The target is a pyridoxamine 5'-phosphate oxidase family protein from Thermoplasmata.

Target sequence: MATIPANVIEKLNAPGTVKVLATADKAGQPHAIVCGSIISPSPDKMVVGEVLMHKSAANMAENPKATFMIAAGMEAYEIDVKNPVRVTEGPMLDAMNKEMEAIHLHANALWVFDVDAVYDQGANPKAGTKIA

Starting binder sequence: FKELNPRERRYLRQVRRALRRLREIGYEVSELTEEDVHIAASIYASMRGLPFPADVPSYSPEEIEELWRAL

Structure prediction before any mutation:
């Protein structure tokens, strides 16, 4: 089981970090969105809220391959994930929606993933290196 | 809970906040799994730009019930 290094989790949870979810349909056509609801609640998990999400949600329903990219300044990390689970009710979703009320957004669901691999993709000579 | 390092104290604080918010929403402790509580604490911290020590293990169901009673 892969786990996200602590420094990467710290960067992911920091304000101002750009967070991207990349998905693909069955044919392999990639689709990428910026989503502020991307979090890592534990080193082995990624979670994203399904907010204004159409193509990405459709892709994840038919293709379990997804990747998160997080970036801040010269740092960037790729977090490959597996085993997507769509959660449509319950306290996790309610907690996210309670926080989103202030910005007038609504998540239809949460998607919960296991971490599969982590890569350094920053602007440095070691870009492409698997770090977990 | 009395011998906590700084990371564990931060975790406890975020979990207590999450439990209060879930109670305010209308949940009972019997409806909450340890995963629910852990993720809810992460969501509250992350959405507010607060540090969350994601590598601290989840509290057990028994610990969660104890924390709930102490709210």
């Amino acid at each position: 089981m892969a786990t996200i290094p602590a420094n990467v989790i710290e960067k992911l949870n920091a304000p101002g970090t750009v967070k991207v979810l990349a998905t693909a349909d069955k044919a392999g056509q990639p689709h990428a969105i910026v989503c502020g609801s991307i979090i890592s609640p534990s080193p082995d998990k990624m979670v994203v809220g399904e907010v204004l999400m159409h193509k990405s949600a459709a892709n994840m329903a038919e293709n379990p391959k997804a990747t998160f990219m997080i970036a801040a300044g010269m740092e960037a990390y790729e977090i490959d994930v597996k085993n997507p689970v769509r959660v449509t009710e319950g306290p996790m979703l309610d907690a996210m929606n309670k926080e989103m009320e202030a910005i007038h957004l609504h998540a239809n669901a949460l998607w919960v993933f296991d971490v599969d691999a982590v890569y350094d993709q920053g602007a440095n000579p070691k870009a492409g290196t698997k770090i977990a | 809970f009395k011998e906590l390092n700084p990371r564990e104290r931060r975790y406890l604080r975020q979990v207590r906040r999450a439990l209060r918010r879930l109670r305010e929403i209308g949940y009972e402790v019997s409806e909450l799994t340890e995963e629910d509580v852990h993720i809810a604490a992460s969501i509250y911290a992350s959405m507010r730009g607060l540090p969350f020590p994601a590598d601290v293990p989840s509290y057990s169901p028994e610990e969660i019930e104890e924390l709930w009673r102490a709210l």

Every structure and outcome here is computed, so the rankings reflect predicted interfaces and not measured affinities.

The first candidate, Y27F, ranks lower than the starting binder, which remains the template for further mutations. Binder Tyr27 sits in a loop, lies against target Pro91 and Asp94, and forms hydrogen bonds with Asp94 and the backbone of Gly90. Phenylalanine keeps the ring but lacks the hydroxyl, and the candidate cannot be placed reliably on the target. The hydroxyl's hydrogen bonds probably help anchor this loop.

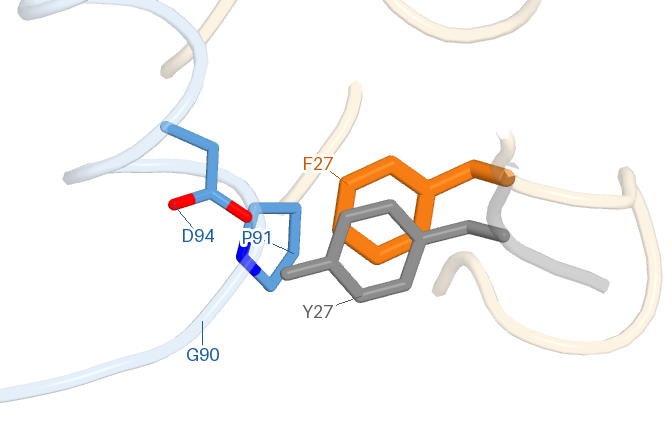
Y27F beside target Gly90, Pro91 and Asp94, with the old side chain in gray, the new one in orange and target residues in blue. Here and below, any dashes link polar atoms that lie close in one sampled model; the description keeps to bonds found in a majority of the models.

R48Y underperforms in silico. In the template, Arg48 on the binder's second helix makes a salt bridge with target Glu99. The tyrosine variant has no trustworthy docked model, so its contacts are unknown, but a bulky aromatic ring may be a poor partner for that carboxylate.

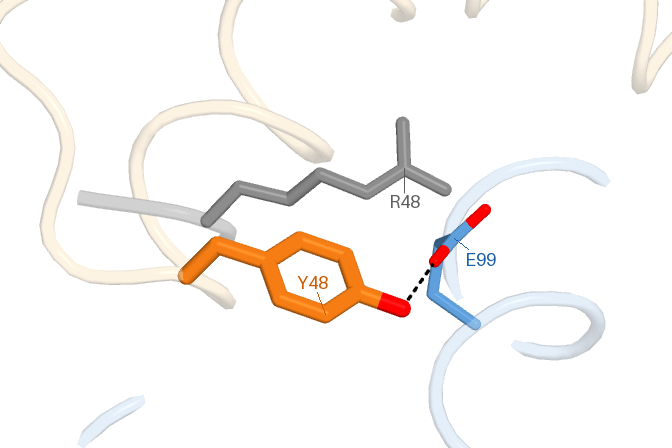
R48Y shown with target Glu99.

A54E is predicted to be deleterious. Ala54, in a binder loop, rests against target Ile9 and Ser42, and with glutamate there the binder's placement becomes uncertain. A site that takes a methyl group next to a hydrophobic side chain plausibly has trouble accommodating a longer, charged residue.

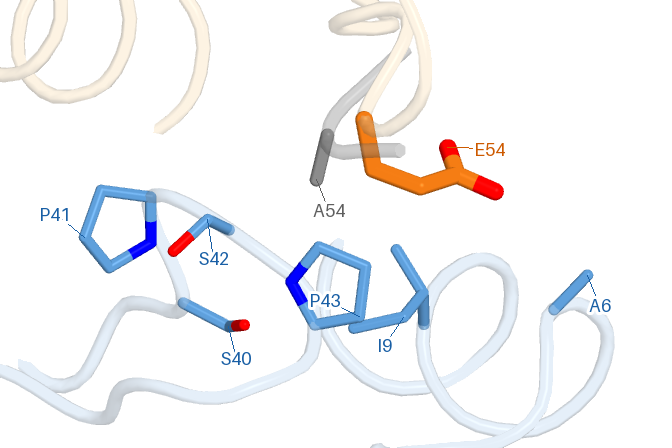
A54E among target Ala6, Ile9, Ser40, Pro41, Ser42 and Pro43.

The calculation disfavors D36F+G49T. Binder Asp36, in the second helix, leans on target Pro91, while binder Gly49, in a loop, only grazes target Pro15. No dependable complex emerges for the pair. The phenyl ring could crowd Pro91, or threonine could restrict a loop that needs glycine's flexibility, but the two effects cannot be separated.

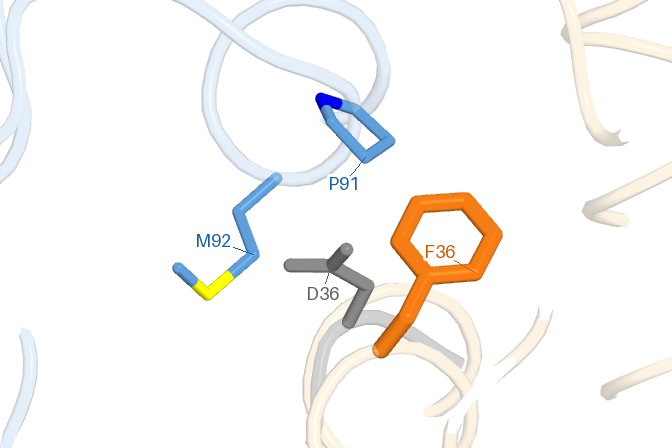
D36F near target Pro91 and Met92, with the variant laid onto the earlier design's pose.

M47F outperforms the template in silico. Methionine at this position on the binder's second helix contacts target Glu99 and Met100. Phenylalanine keeps both and also reaches target Met96. Flexible methionine side chains pack well around aromatic rings, so fuller coverage of this hydrophobic patch is a likely explanation. The candidate becomes the template.

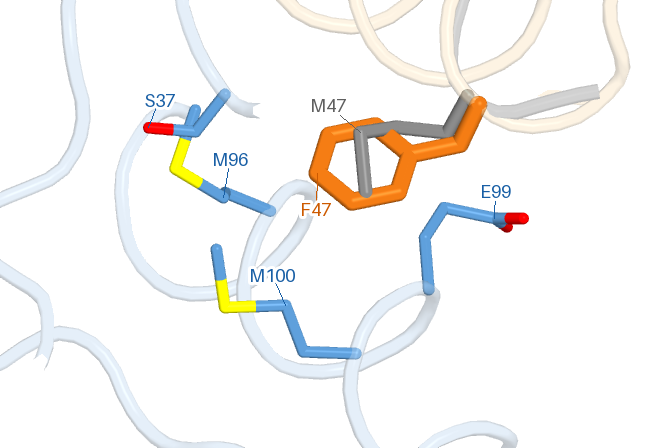
M47F with target Ser37, Met96, Glu99 and Met100.

With S42T, the design ranks lower than the Phe47 template. Binder Ser42, in the second helix, touches target Pro41, and so does threonine. Elsewhere, binder Ile43 gains a contact with target Glu99, while binder Ala54 loses its contact with target Ser42. The added methyl group may shift how the binder sits, though the local contact shows no clear defect. Serine stays.

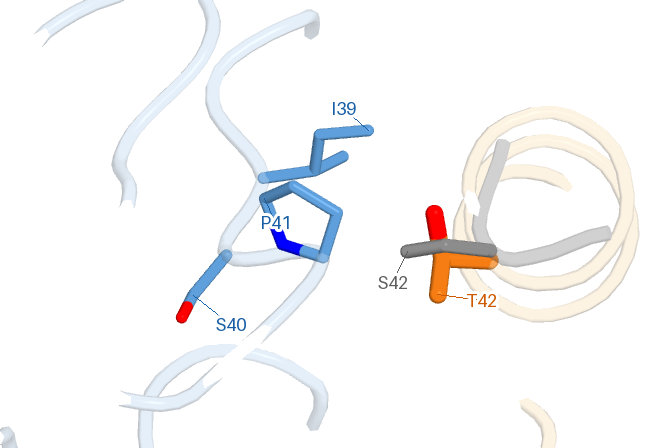
S42T next to target Ile39, Ser40 and Pro41.

R48N is predicted to be strongly beneficial. Although binder Arg48 forms a salt bridge in the starting model, it only brushes target Glu99 in the current template. Asparagine makes a hydrogen bond to that glutamate. A short amide may fit the spacing better and has less flexibility to lose on contact, which suggests that a well-placed donor matters more here than positive charge. The template now carries M47F+R48N.

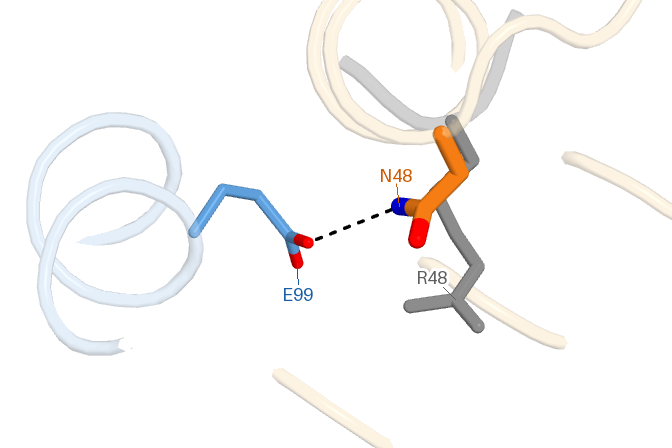
R48N shown with target Glu99.

N48R+A54S ranks far lower and is set aside. Binder position 48 trades its hydrogen bond for a salt bridge with target Glu99. Binder Ser54 only skims target Ile9, Pro41, Ser42 and Pro43, where alanine sits snugly against Ile9 and Ser42, and binder Phe47 loses a contact with target Ser37. Undoing R48N could explain much of the drop, so the serine's share is unclear. A modelled salt bridge evidently does not guarantee a higher rank.

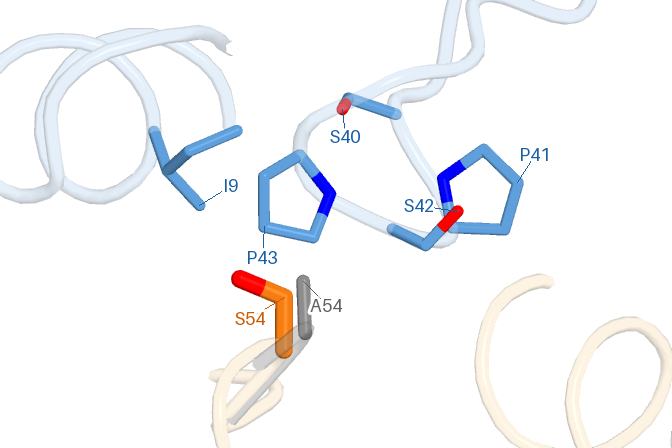
A54S among target Ile9, Ser40, Pro41, Ser42 and Pro43.

A40K is heavily disfavored by the calculation. Ala40, on the binder's second helix, makes only marginal contact with target Ala95, and the lysine variant has no reliable binding geometry. Light contact need not mean spare room: the alanine may lie where the binder and target helices approach too closely for a long, charged side chain.

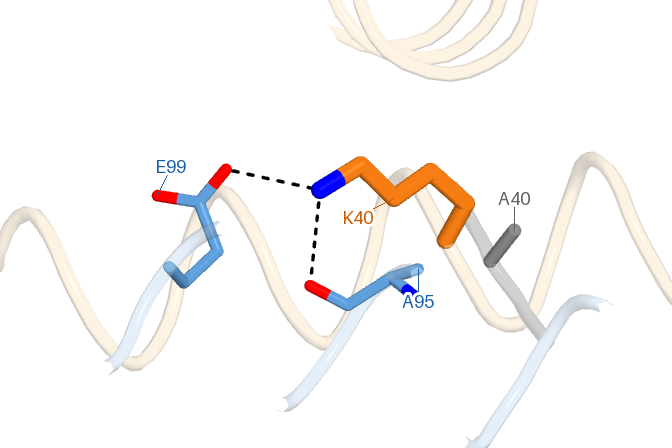
A40K near target Ala95 and Glu99.

V56M is predicted to be neutral. Neither valine nor methionine at this binder loop position holds a consistent contact with the target. The neighboring binder Asp55 picks up a contact with target Pro43, without an appreciable effect on the ranking. The template keeps Val56.

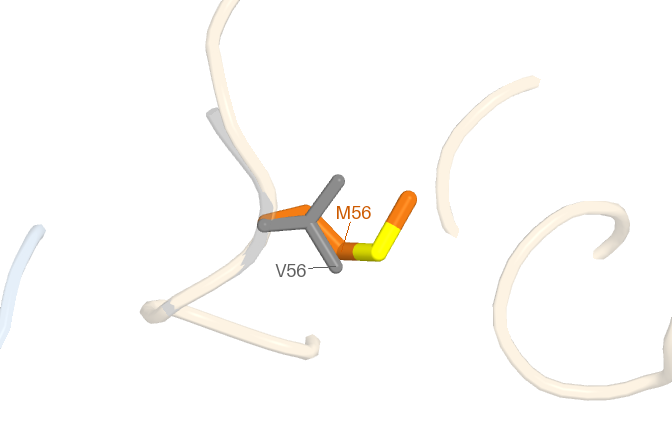
V56M, with no target residue close enough to be drawn.

I39L+A40L underperforms by a wide margin in silico. In the template's second helix, Ile39 spans target Pro41 and Met92, and Ala40 just reaches target Ala95. The calculation cannot settle on a placement for the double mutant. Both mutations are hydrophobic, so shape is the likelier problem, whether through altered branching at position 39, added bulk at position 40, or both.

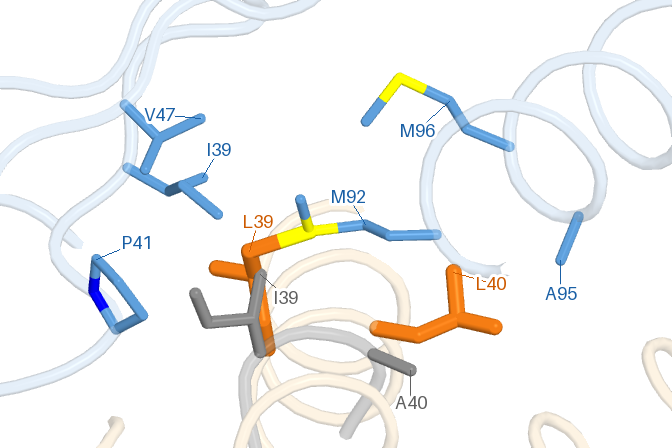
I39L+A40L with target Ile39, Pro41, Val47, Met92, Ala95 and Met96.

For D36L+A54M, the prediction is strongly deleterious. The mutations alter separate parts of the interface, where binder Asp36 meets target Pro91 and binder Ala54 meets target Ile9 and Ser42. The resulting model is too uncertain to show new contacts. Larger hydrophobic side chains might overfill either site, and this candidate does not reveal which mutation is responsible.

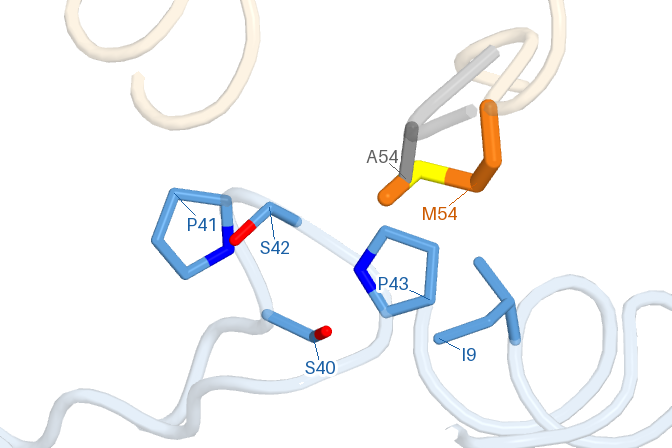
A54M among target Ile9, Ser40, Pro41, Ser42 and Pro43.

S42Y ranks below the template. Where binder Ser42 touches only target Pro41, tyrosine contacts target Asn13, Ile39, Ser40 and Pro41, with hydrogen bonds to Asn13 and the Ser40 backbone. Binder Glu24 also gains a salt bridge with target Lys98, and binder Ile43 gains contacts with target Ile39 and Met92. However, binder Leu22 leaves target Pro91, and binder Tyr27 and His38 lose their hydrogen bonds to the target backbone at Gly90 and Pro41, respectively. The large ring seems to make its new contacts at the expense of more valuable ones.

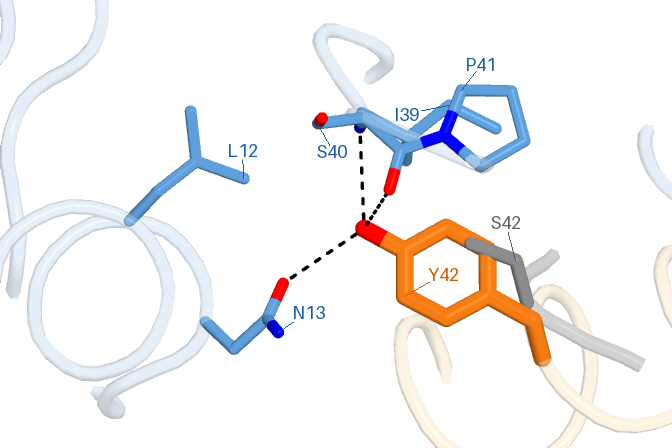
S42Y with target Leu12, Asn13, Ile39, Ser40 and Pro41.

The calculation strongly disfavors Y27T+F47N. In the template, Tyr27 ties its loop to target Gly90, Pro91 and Asp94, and Phe47 covers target Ser37, Met96, Glu99 and Met100. The candidate yields no credible docked arrangement. Threonine is probably too short to reproduce the tyrosine's hydrogen bonds, and asparagine too small and polar for the methionine patch, although their separate costs are unknown.

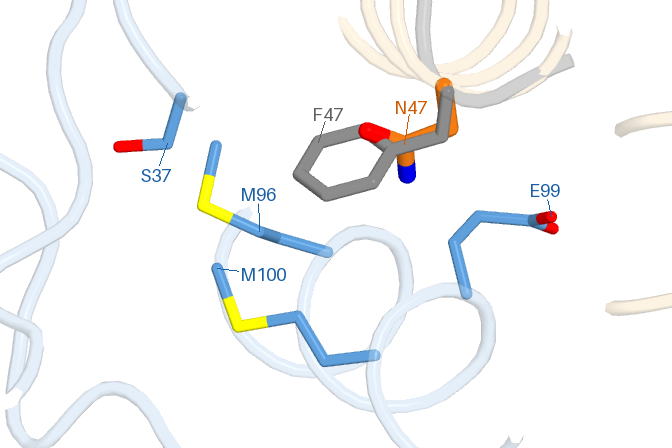
F47N near target Ser37, Met96, Glu99 and Met100, with the variant superimposed on the earlier design's pose.

A40W falls far below the template in the ranking. Binder Ala40 has only a glancing contact with target Ala95, yet replacing it with tryptophan leaves the complex poorly defined. Since a charged chain and an aromatic ring both fare badly here, limited space is a more economical explanation than charge.

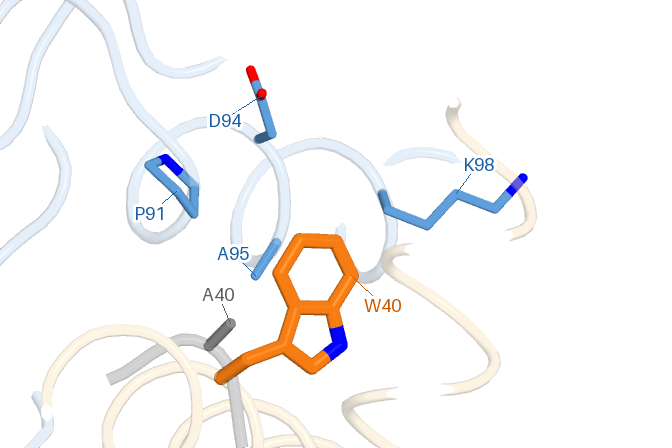
A40W beside target Pro91, Asp94, Ala95 and Lys98.

D36P is predicted to be highly deleterious. Binder Asp36 lies against target Pro91, and no firm placement is found once it becomes proline. Proline constrains the backbone and removes a carboxylate that can stabilize the beginning of a helix, so it may disturb the binder's second helix or its fit to the target. Every candidate that replaces Asp36 has ranked lower, but only this one isolates the position.

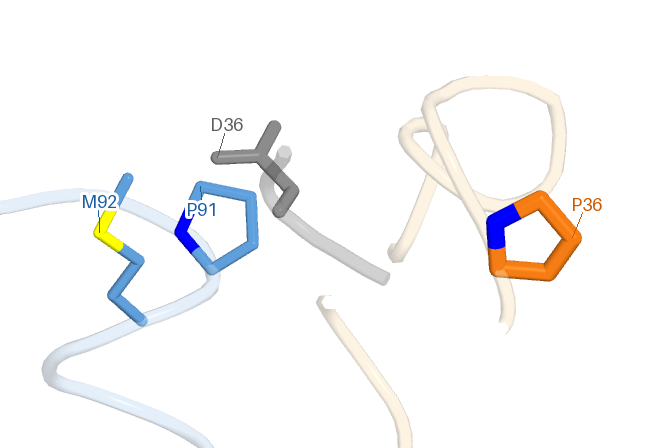
D36P near target Pro91 and Met92, with the variant overlaid on the earlier design's pose.

K2P+S46A underperforms in silico and is not kept. Binder position 2, in a loop, has no persistent target contact as lysine or proline. Binder Ser46, in the second helix, lightly touches target Lys19 and Ile39, and alanine retains only the faint contact with Ile39. These small differences do not explain the result or assign it to either mutation.

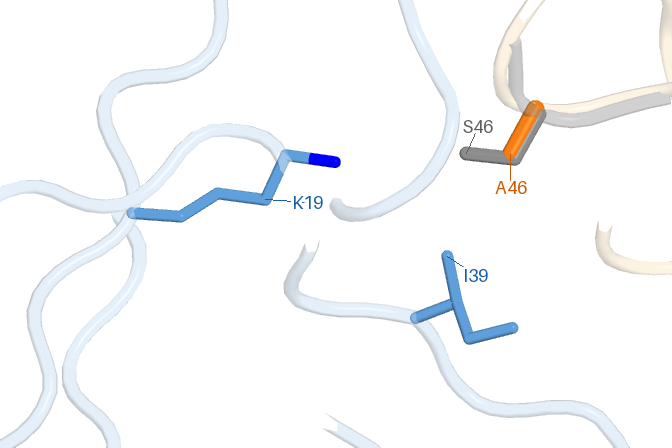
S46A with target Lys19 and Ile39.

E3N+S58P is favored by the calculation and becomes the template. Both positions lie in binder loops, and neither engages the target consistently before or after mutation, so the contacts offer no explanation. An effect on the binder's own conformation, such as loop stiffening by proline, is possible, but neither mutation can be credited alone.

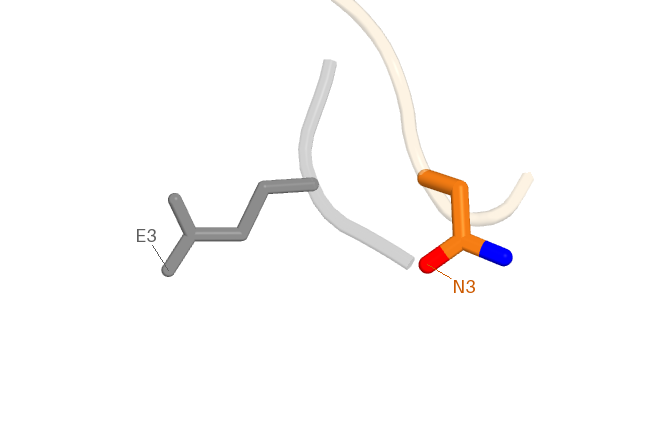
E3N, with no target residue near enough to appear.

The best design overall carries E3N+M47F+R48N+S58P. It ranks far higher than the starting binder, and its interface is predicted with confidence.

Final binder sequence: FKNLNPRERRYLRQVRRALRRLREIGYEVSELTEEDVHIAASIYASFNGLPFPADVPPYSPEEIEELWRAL

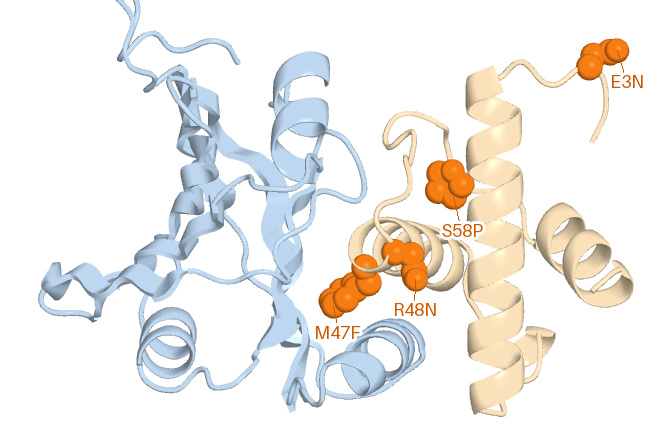
The whole final complex, with the target in pale blue, the binder in pale orange and the side chains that differ from the start as orange spheres.

Against this target, the predictions favor a binder that covers both the target helix running from Pro91 to Met100 and the target loop around Pro41. At one end of that helix, they prefer an aromatic ring at binder position 47, where phenylalanine meets target Met96 and Met100, and a short hydrogen-bond donor at position 48, where asparagine suits target Glu99 better than arginine does. At the other end, they favor binder Tyr27 with its hydroxyl, hydrogen bonded to target Asp94 and the Gly90 backbone, along with binder Asp36 beside target Pro91.

Other residues complete the modelled interface, though none is varied on its own. Binder Leu22 and Leu32 offer hydrophobic surface to target Pro91, binder Ile25 lies along target Asp94 and Lys98, and binder Arg21 and Tyr44 meet target Glu99, the arginine through a salt bridge. Binder Ile39 bridges target Pro41 and Met92, binder Ile43 covers target Ala95 and Met96, and binder His38 forms a hydrogen bond with the backbone of target Pro41.

The predictions also favor keeping binder Ala40, Ser42 and Ala54 small. They argue against long or bulky side chains at position 40, threonine or tyrosine at 42, glutamate at 54, tyrosine at 48 and proline at 36. Added contacts appear to be a poor trade when they displace the existing hydrogen bonds to the target's backbone.